The target was a DUF2491 family protein from Pseudomonas, or possibly one domain of it. Its binding site combined the side of a helix, several strands and the surrounding loops.

Target sequence: MGWLKRAMGLEAPQASGKASMSDEPKLPMGLALGRMICFKADVKALLVGSTEIVVPDDDKVMAIGEVDLGKGMRLVRCYLDNDDYFVQFVMSGPSEDDIDDIILFGYHDVKTLASKSELLRMIGPSSKIGMPYYELEGIEYARQWGTEDGQTEMTALTENVTSTSDGSYPVYHDCVLYARDLDLTNRREFLVLSAETDEPGNISLSTAVGVTLQLTDISVL

The starting design, a 92-residue minibinder: NRIEELDDELQRLFSWFISLVRAQEAAEQGERYKYGPSEEDRSYEGFEEREELLTSGSAAEADAMADRVLEQMAEVRAELAEAREEEEEEQQ

Co-folded model of the target and the binder:
Amino acid sequence: MGWLKRAMGLEAPQASGKASMSDEPKLPMGLALGRMICFKADVKALLVGSTEIVVPDDDKVMAIGEVDLGKGMRLVRCYLDNDDYFVQFVMSGPSEDDIDDIILFGYHDVKTLASKSELLRMIGPSSKIGMPYYELEGIEYARQWGTEDGQTEMTALTENVTSTSDGSYPVYHDCVLYARDLDLTNRREFLVLSAETDEPGNISLSTAVGVTLQLTDISVL
Amino acid sequence: NRIEELDDELQRLFSWFISLVRAQEAAEQGERYKYGPSEEDRSYEGFEEREELLTSGSAAEADAMADRVLEQMAEVRAELAEAREEEEEEQQ
């Protein structure tokens, strides 16, 4: 119930301890940098017209991000070579088979911020980020974290990224998760808005739309 | 370890910076910042001073503190770079 429990506002992420070298968690589906994620034609056809995300072509994993959510829960984000998509796995244990959820995320917008005043306009009270409902291009999503009637604080997540080109580095997130039900069995559409900073000190605001995948929707080569 | 502690501190400072930017805009609009820090932030040194600034501070005070937090983040980044360089040297 990890990611879904957090998505329902039941539990905030916990500060993580250092992972033991002897207990390193496994990546799902044998994923590694350079492996190919393939999206089946059936899922592409199923999702057309039902979601705002377009399923991409099969592509290589060029970076893997990991987030410790505490209590044995973790996120694994597989960033594709196209730069527009990542596949997120919600893991409930250390085994590669401990997959609770799979979400295909596509970036709607990524903006590197030049100034504090630009950030203030985009995340402050005149922005809807953190309100119980958020509208993107005419579509309404419901906030998944927090119980406030008004704007909620953003949730801190530290992502540890390993890439083919840049080695390993942290990315610091403050984000809000939204979702809406789809007219499809056991599939939801997600919206993540994330303020991010990296090791050089860049600050960006990203907006990503995601859709539930089933394990049988993808394969890894 | 030291790298893990610095990473945690940088994340906390970034979250604090985000809160201050939100508090600044609220104050500019004649409103009060309506959110408290997270439960995890309550154990951080200076929590009560932060909470008072978010809820009662002027836009100018929030702006000035946000600038100071950015300076603190730059200092932590410098400490992180030193700690990582030391770790790499020990592993060679």
């Amino acid at each position: 119930m990890g990611w879904l429990k957090r998505a329902m506002g039941l539990e905030a992420p916990q500060a993580s301890g250092k992972a033991s070298m002897s207990d390193e968690p496994k990546l799902p589906m044998g994923l590694a940098l350079g492996r190919m994620i393939c999206f089946k034609a059936d899922v592409k056809a199923l999702l057309v017209g039902s979601t705002e995300i377009v399923v991409p072509d099969d592509d290589k994993v060029m970076a893997i991000g990991e987030v410790d959510l505490g209590k044995g829960m973790r996120l694994v984000r597989c960033y594709l070579d196209n730069d527009d998509y990542f596949v997120q796995f919600v893991m409930s244990g250390p085994s590669e088979d401990d997959i609770d959820d799979i979400i295909l995320f596509g970036y709607h917008d990524v903006k590197t911020l030049a100034s504090k005043s630009e950030l203030l306009r985009m995340i402050g009270p005149s922005s809807k980020i953190g309100m119980p409902y958020y509208e993107l291009e005419g579509i309404e999503y419901a906030r998944q974290w927090g119980t406030e009637d008004g704007q909620t604080e953003m949730t801190a997540l530290t992502e540890n990224v390993t890439s083919t080109s840049d080695g390993s580095y942290p990315v610091y997130h403050d984000c809000v998760l939204y979702a809406r039900d789809l007219d499809l069995t056991n599939r939801r559409e997600f919206l993540v808005l994330s303020a991010e900073t990296d090791e050089p000190g860049n600050i960006s605001l990203s907006t990503a739309v995601g859709v539930t995948l089933q394990l049988t929707d993808i394969s890894v080569l | 370890n030291r790298i893990e502690e610095l990473d945690d501190e940088l994340q906390r400072l970034f979250s604090w910076f985000i809160s201050l930017v939100r508090a600044q805009e609220a104050a500019e609009q004649g409103e009060r910042y309506k959110y408290g820090p997270s439960e995890e932030d309550r154990s951080y040194e200076g929590f009560e001073e932060r909470e008072e600034l978010l809820t009662s501070g002027s836009a100018a005070e929030a702006d000035a503190m946000a600038d100071r937090v950015l300076e603190q983040m730059a200092e932590v980044r410098a400490e992180l770079a030193e700690a990582r360089e030391e770790e790499e040297e020990e592993q060679q």

The binder's first helix ran from target Tyr172 and Asp174, on the strands, to target Leu119, Leu120 and Ile123, on the helix. A loop and the fourth helix of the binder added further contacts. All structures and binding effects here were computed, and confirming them would take experiments. Every swap refers to a binder residue.

## Step 1: Ser15Arg

Ser15Arg ranked worse than the starting design and was dropped. The serine had hydrogen-bonded to target Asp174, whereas arginine bonded to the backbone of target Met154. Despite arginine's complementary charge, a short hydroxyl apparently suited the aspartate better.

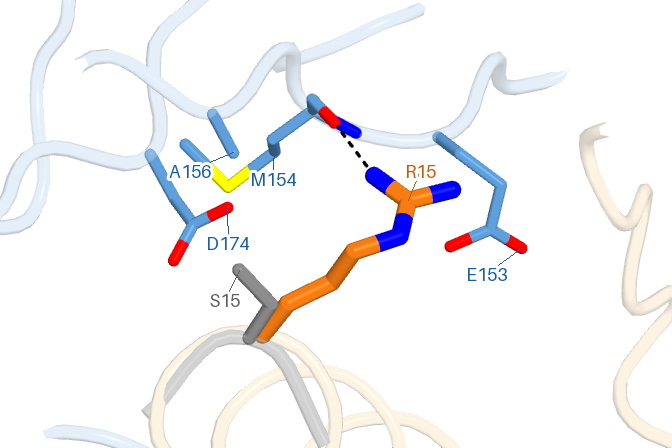
Ser15Arg near target Met154 and Asp174, with the old side chain gray, the new one orange and target residues blue. Only one of the repeated predictions is pictured each time, with dashes for its possible hydrogen bonds; the text counts only contacts that most of the models share.

## Step 2: Phe14Arg/Ala66Val

Computed binding went down sharply with Phe14Arg/Ala66Val. Phe14 had nestled among target Tyr172, Ala195, Glu196, Thr197 and Ile203, while Ala66 only grazed target Lys116. The variant could not be placed reliably. Burying a charge was a plausible cause, although the swaps were not tested separately.

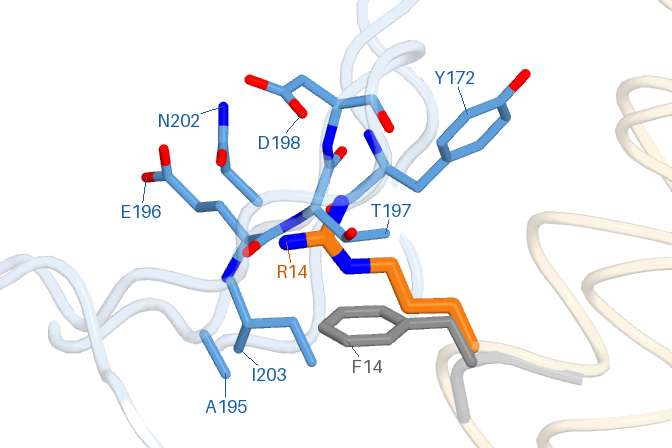
Phe14Arg, overlaid on the earlier pose, among target Tyr172, Ala195 and Ile203.

## Step 3: Ser15Ala

Ser15Ala was predicted to weaken binding. Alanine is serine without its hydroxyl, so it lost the hydrogen bond to target Asp174 and made only glancing contact. This suggested that the polar group mattered, beyond simply being small.

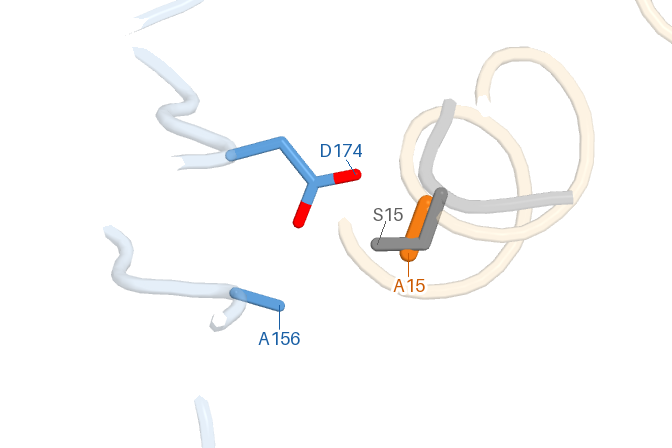
Ser15Ala beside target Ala156 and Asp174.

## Step 4: Phe14Ile

Phe14Ile was far inferior by the score, and no dependable binding arrangement emerged. Isoleucine is hydrophobic too, but its smaller, branched shape probably could not replace a flat ring against target Tyr172 and Ile203.

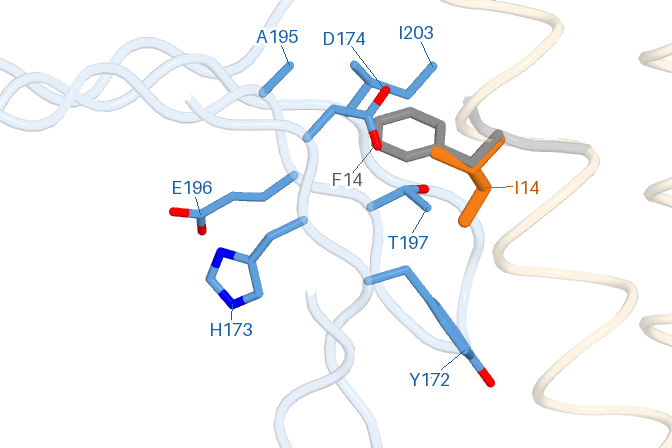
Phe14Ile, overlaid on the earlier pose, with target Tyr172, Ala195 and Ile203.

## Step 5: Asp63Tyr

The modelled interaction got weaker with Asp63Tyr. On the binder's fourth helix, Asp63 had held target Lys116 through a salt bridge and a backbone hydrogen bond. Tyrosine instead leaned against target Lys116 and Leu120, which seemed a poor exchange for the charge pair.

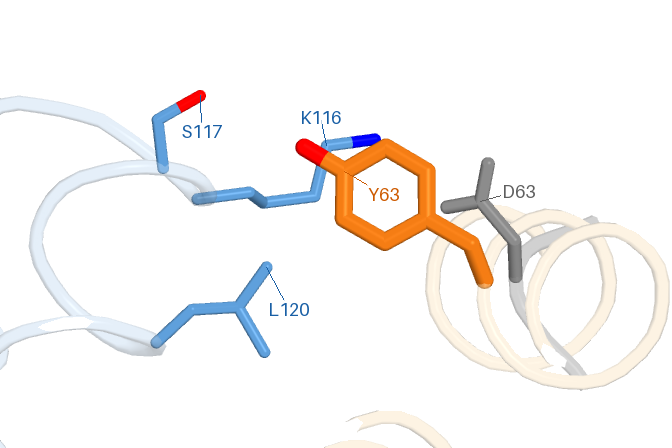
Asp63Tyr near target Lys116 and Leu120.

## Step 6: Ile18Phe

Ile18Phe ranked much worse. The ring kept isoleucine's contacts with target Ile123 and Asp174 and reached Leu119 and Ala195 as well, but binder Gln11, Val21 and Arg22 each lost an interaction. The extra bulk may have crowded these neighbours out of position.

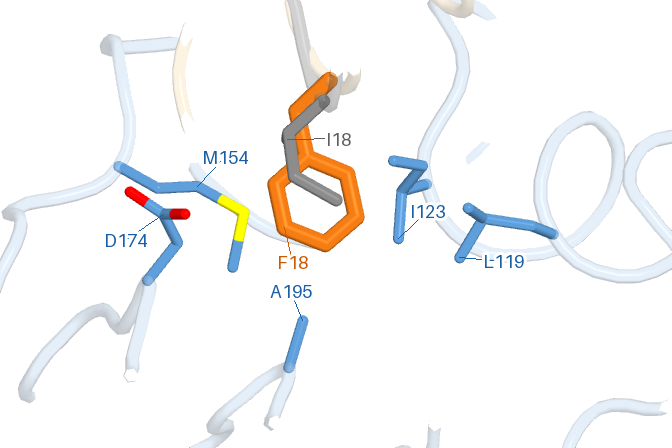
Ile18Phe among target Leu119, Ile123, Asp174 and Ala195.

## Step 7: Ser15Ile/Glu25Ser

Ser15Ile/Glu25Ser sent computed binding far down, leaving the start as the best design so far. Ile15 touched target Ala156 but could not hydrogen-bond to Asp174. Ser25 kept the bond to the backbone of target Gly124 but no longer reached Leu120 or Pro125. Either swap could have contributed.

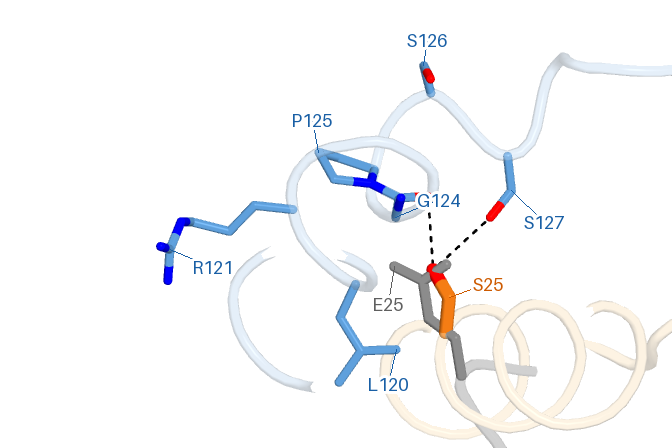
Glu25Ser beside target Leu120, Gly124, Pro125 and Ser126.

## Step 8: Leu10His

Leu10His was predicted to strengthen binding and was carried forward. Both side chains rested against target Tyr172, so histidine's ring may have been the better partner for the tyrosine. Elsewhere, binder Phe14 gained contact with target His173, while binder Arg77 lost hydrogen bonds, leaving the explanation uncertain.

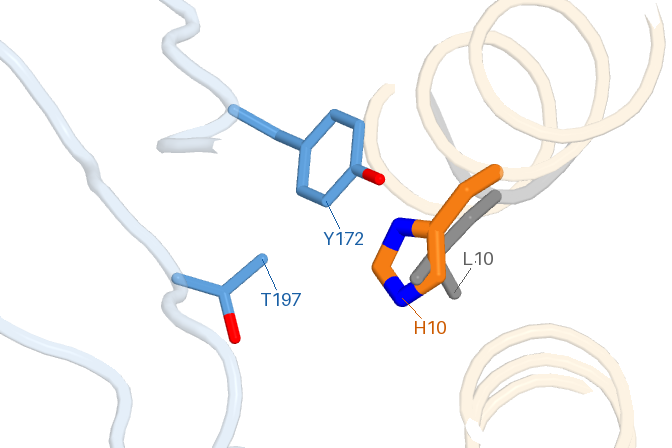
Leu10His next to target Tyr172 and Thr197.

## Step 9: Glu39Tyr/Leu70Met

Glu39Tyr/Leu70Met ranked worse than the best design so far and was set aside. Tyr39 removed a like-charge pairing with target Glu11, touched that residue and Ala12, and bonded to the backbone of target Gly146. Met70 met target Ile203 more fully than leucine had. These apparent gains did not explain the result, though binder Gly36 lost its backbone bond to target Glu153.

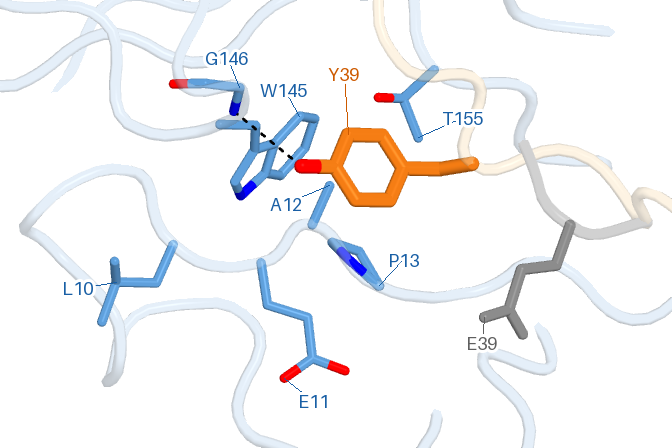
Glu39Tyr near target Glu11, Ala12 and Gly146, with the old binder overlaid on the new pose.

## Step 10: Glu25Asp/Gly36Lys

With Glu25Asp/Gly36Lys the modelled interaction got stronger, and both swaps were kept. The shorter Asp25 stayed against target Leu120, Gly124 and Pro125 but moved its hydrogen bonding from Gly124 to Ser126. In the binder's loop, Lys36 retained the backbone bond to target Glu153 and reached the oppositely charged Glu148. Neither swap could be credited alone.

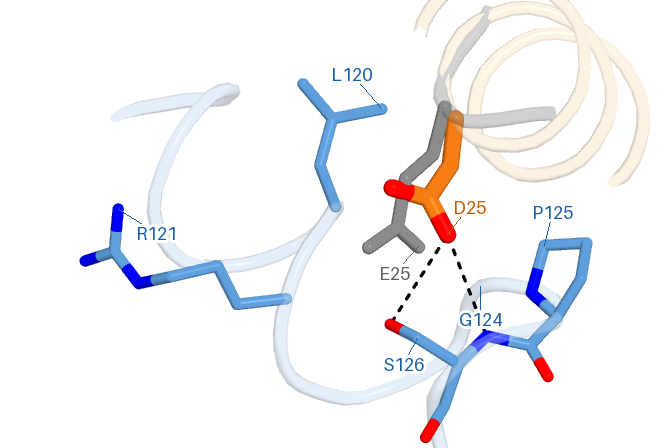
Glu25Asp with target Leu120, Gly124, Pro125 and Ser126.

## Step 11: Arg77Val

Arg77Val was predicted to weaken binding greatly. From the fourth helix, arginine had bonded to the backbone of target Glu199 and touched Gly201. Valine merely rested against Glu199, probably lacking both the reach and the hydrogen-bond donors to hold this target loop.

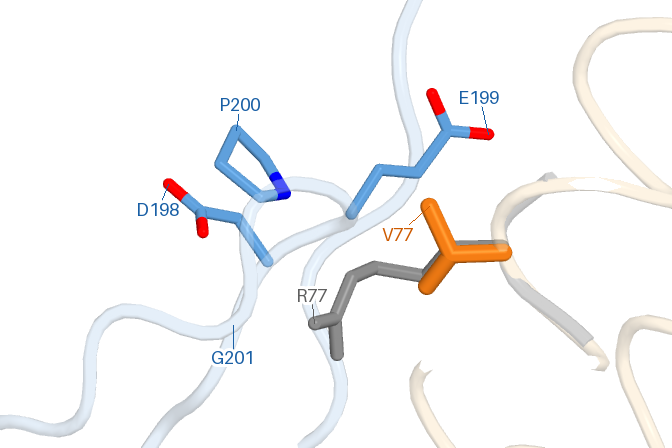
Arg77Val beside target Glu199 and Gly201.

## Step 12: Phe14Tyr

Phe14Tyr ranked far worse. Adding just a hydroxyl left the binder without a trustworthy placement. Together with the earlier swaps here, this suggested that the site around target Tyr172, Ala195 and Ile203 required a closely fitting, nonpolar ring.

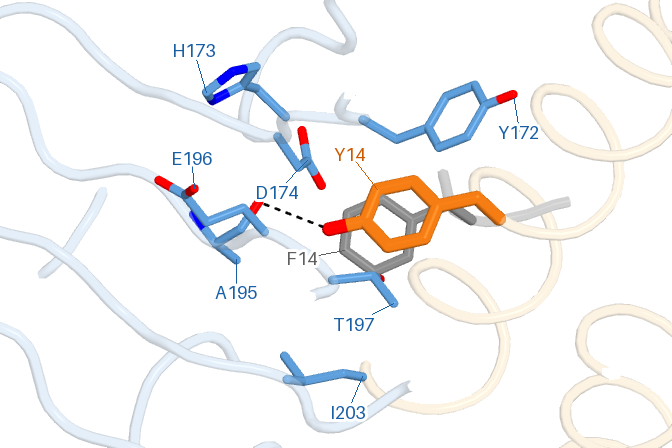
Phe14Tyr, overlaid on the earlier pose, among target Tyr172, Ala195 and Ile203.

## Step 13: Glu28Phe/Tyr33Phe

Computed binding dropped steeply with Glu28Phe/Tyr33Phe. Glu28 had only brushed target Leu120, and Tyr33, in the binder's loop, had hydrogen-bonded to target Glu153. Neither phenylalanine found a lasting partner. The missing hydroxyl, an exposed nonpolar ring at position 28, or both could have been responsible.

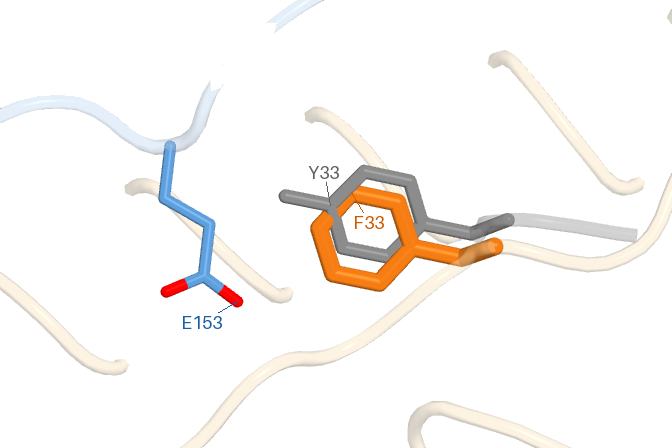
Tyr33Phe near target Glu153.

## Step 14: Gln24Asp/Glu28Leu

By the score, Gln24Asp/Glu28Leu was greatly inferior. Gln24 had lain against target Leu120, but the binder now shifted, leaving Asp24 and Leu28 skimming target Leu4 and Lys5. Losing the hold on Leu120 may have unsettled this end of the first helix.

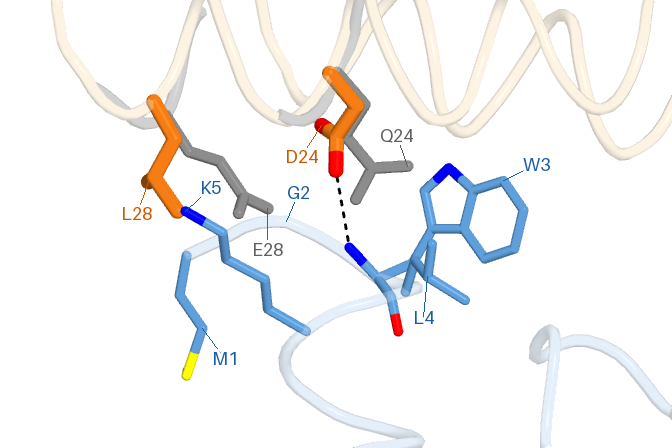
Gln24Asp/Glu28Leu near target Leu4 and Lys5, with the old binder overlaid on the new pose.

## Step 15: Asp7Ile/Ser19Arg

Computed binding went up with Asp7Ile/Ser19Arg, which became part of the best design so far. Ile7 gave up aspartate's hydrogen bond to target Tyr172 but lay against both that ring and Pro170. Arg19 formed a salt bridge with target Glu153, which serine had scarcely reached. Nonpolar packing and charge pairing were both plausible contributors.

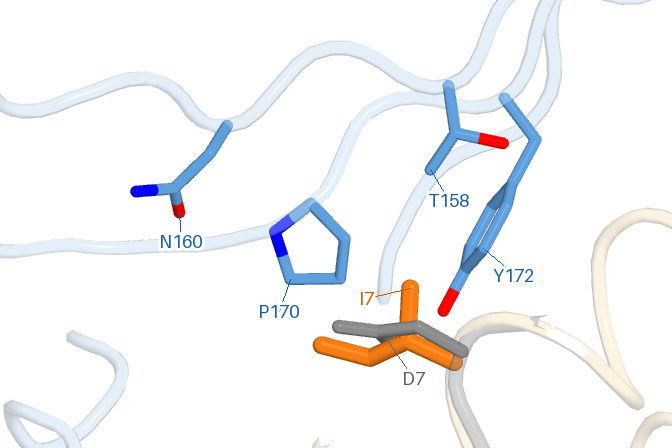
Asp7Ile beside target Pro170 and Tyr172.

## Step 16: Ala23Gly

Ala23Gly made the modelled interaction weaker and was discarded. Neither residue consistently touched the target, so the effect was presumably indirect. Glycine tends to destabilize helices, and binder Lys36 also lost its backbone bond to target Glu153.

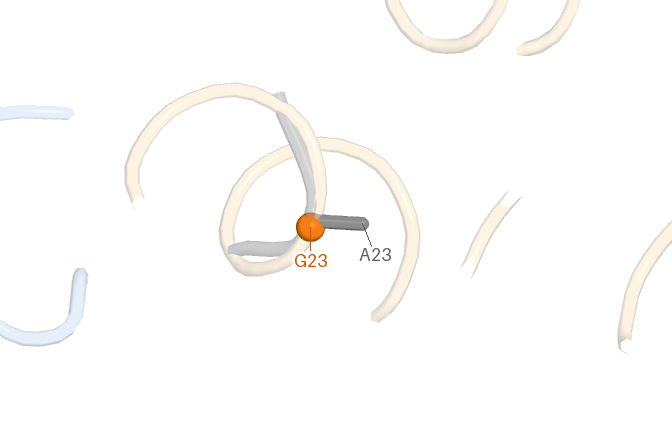
Ala23Gly, with no target residue close enough to draw.

## Step 17: Val21Leu/Arg22Lys

Val21Leu/Arg22Lys left computed binding about level and was not adopted. Leu21 traded contact with target Ile123 for Lys116. Lys22 stayed against target Ile123 and Met154 but lost arginine's hydrogen bonds to the backbones of Ile123, Ile129 and Thr152. A regained bond from binder Gln11 to target Asp174 may have helped compensate.

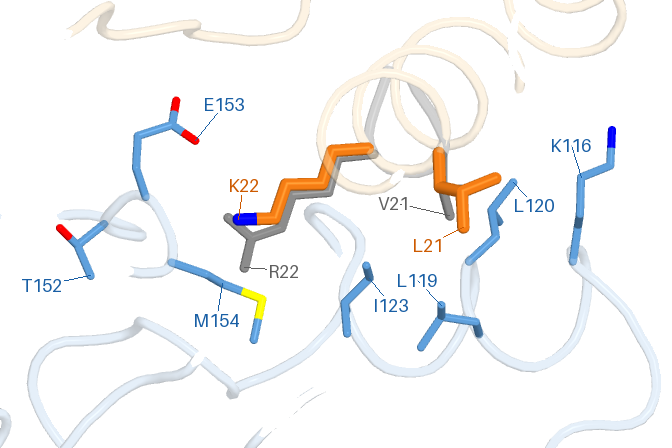
Val21Leu/Arg22Lys among target Lys116, Ile123, Thr152 and Met154.

## The resulting design

The overall best design came from step 15. It carried Asp7Ile/Leu10His/Ser19Arg/Glu25Asp/Gly36Lys and ranked far better than the start.

Final sequence: NRIEELIDEHQRLFSWFIRLVRAQDAAEQGERYKYKPSEEDRSYEGFEEREELLTSGSAAEADAMADRVLEQMAEVRAELAEAREEEEEEQQ

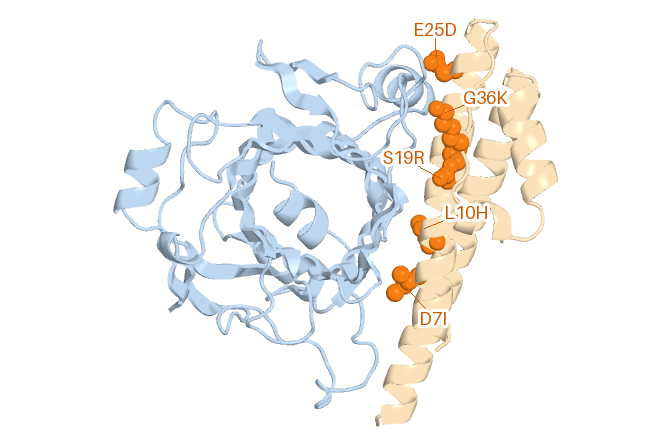
The final complex, with the target pale blue, the binder pale orange and side chains that differ from the start as orange spheres.

The predictions favored an interface carried by the binder's first helix. At its centre, Phe14 sat against target Tyr172, Ala195 and Ile203, with the small hydroxyl of Ser15 facing target Asp174. Nonpolar Phe17, Ile18 and Val21, along with Gln24, covered the target's helix, while Gln11, never varied, hydrogen-bonded to its strands. Histidine was preferred to leucine at position 10. Toward the edges, the predictions favored nonpolar Ile7 together with positive Arg19, and short, acidic Asp25 together with Lys36, each tested only as a pair. On the fourth helix, they favored acidic Asp63 opposite target Lys116 and long, hydrogen-bonding Arg77 opposite target Glu199.

The predictions argued against replacing Phe14, even with tyrosine, putting a bulky ring at position 18, or introducing glycine at position 23. They also disfavored every variant that replaced Ser15, Tyr33, Asp63 or Arg77 and so lost its polar interaction, although Tyr33 was never changed alone. Overall, they rewarded matching shape and well-placed polar groups more consistently than added contact.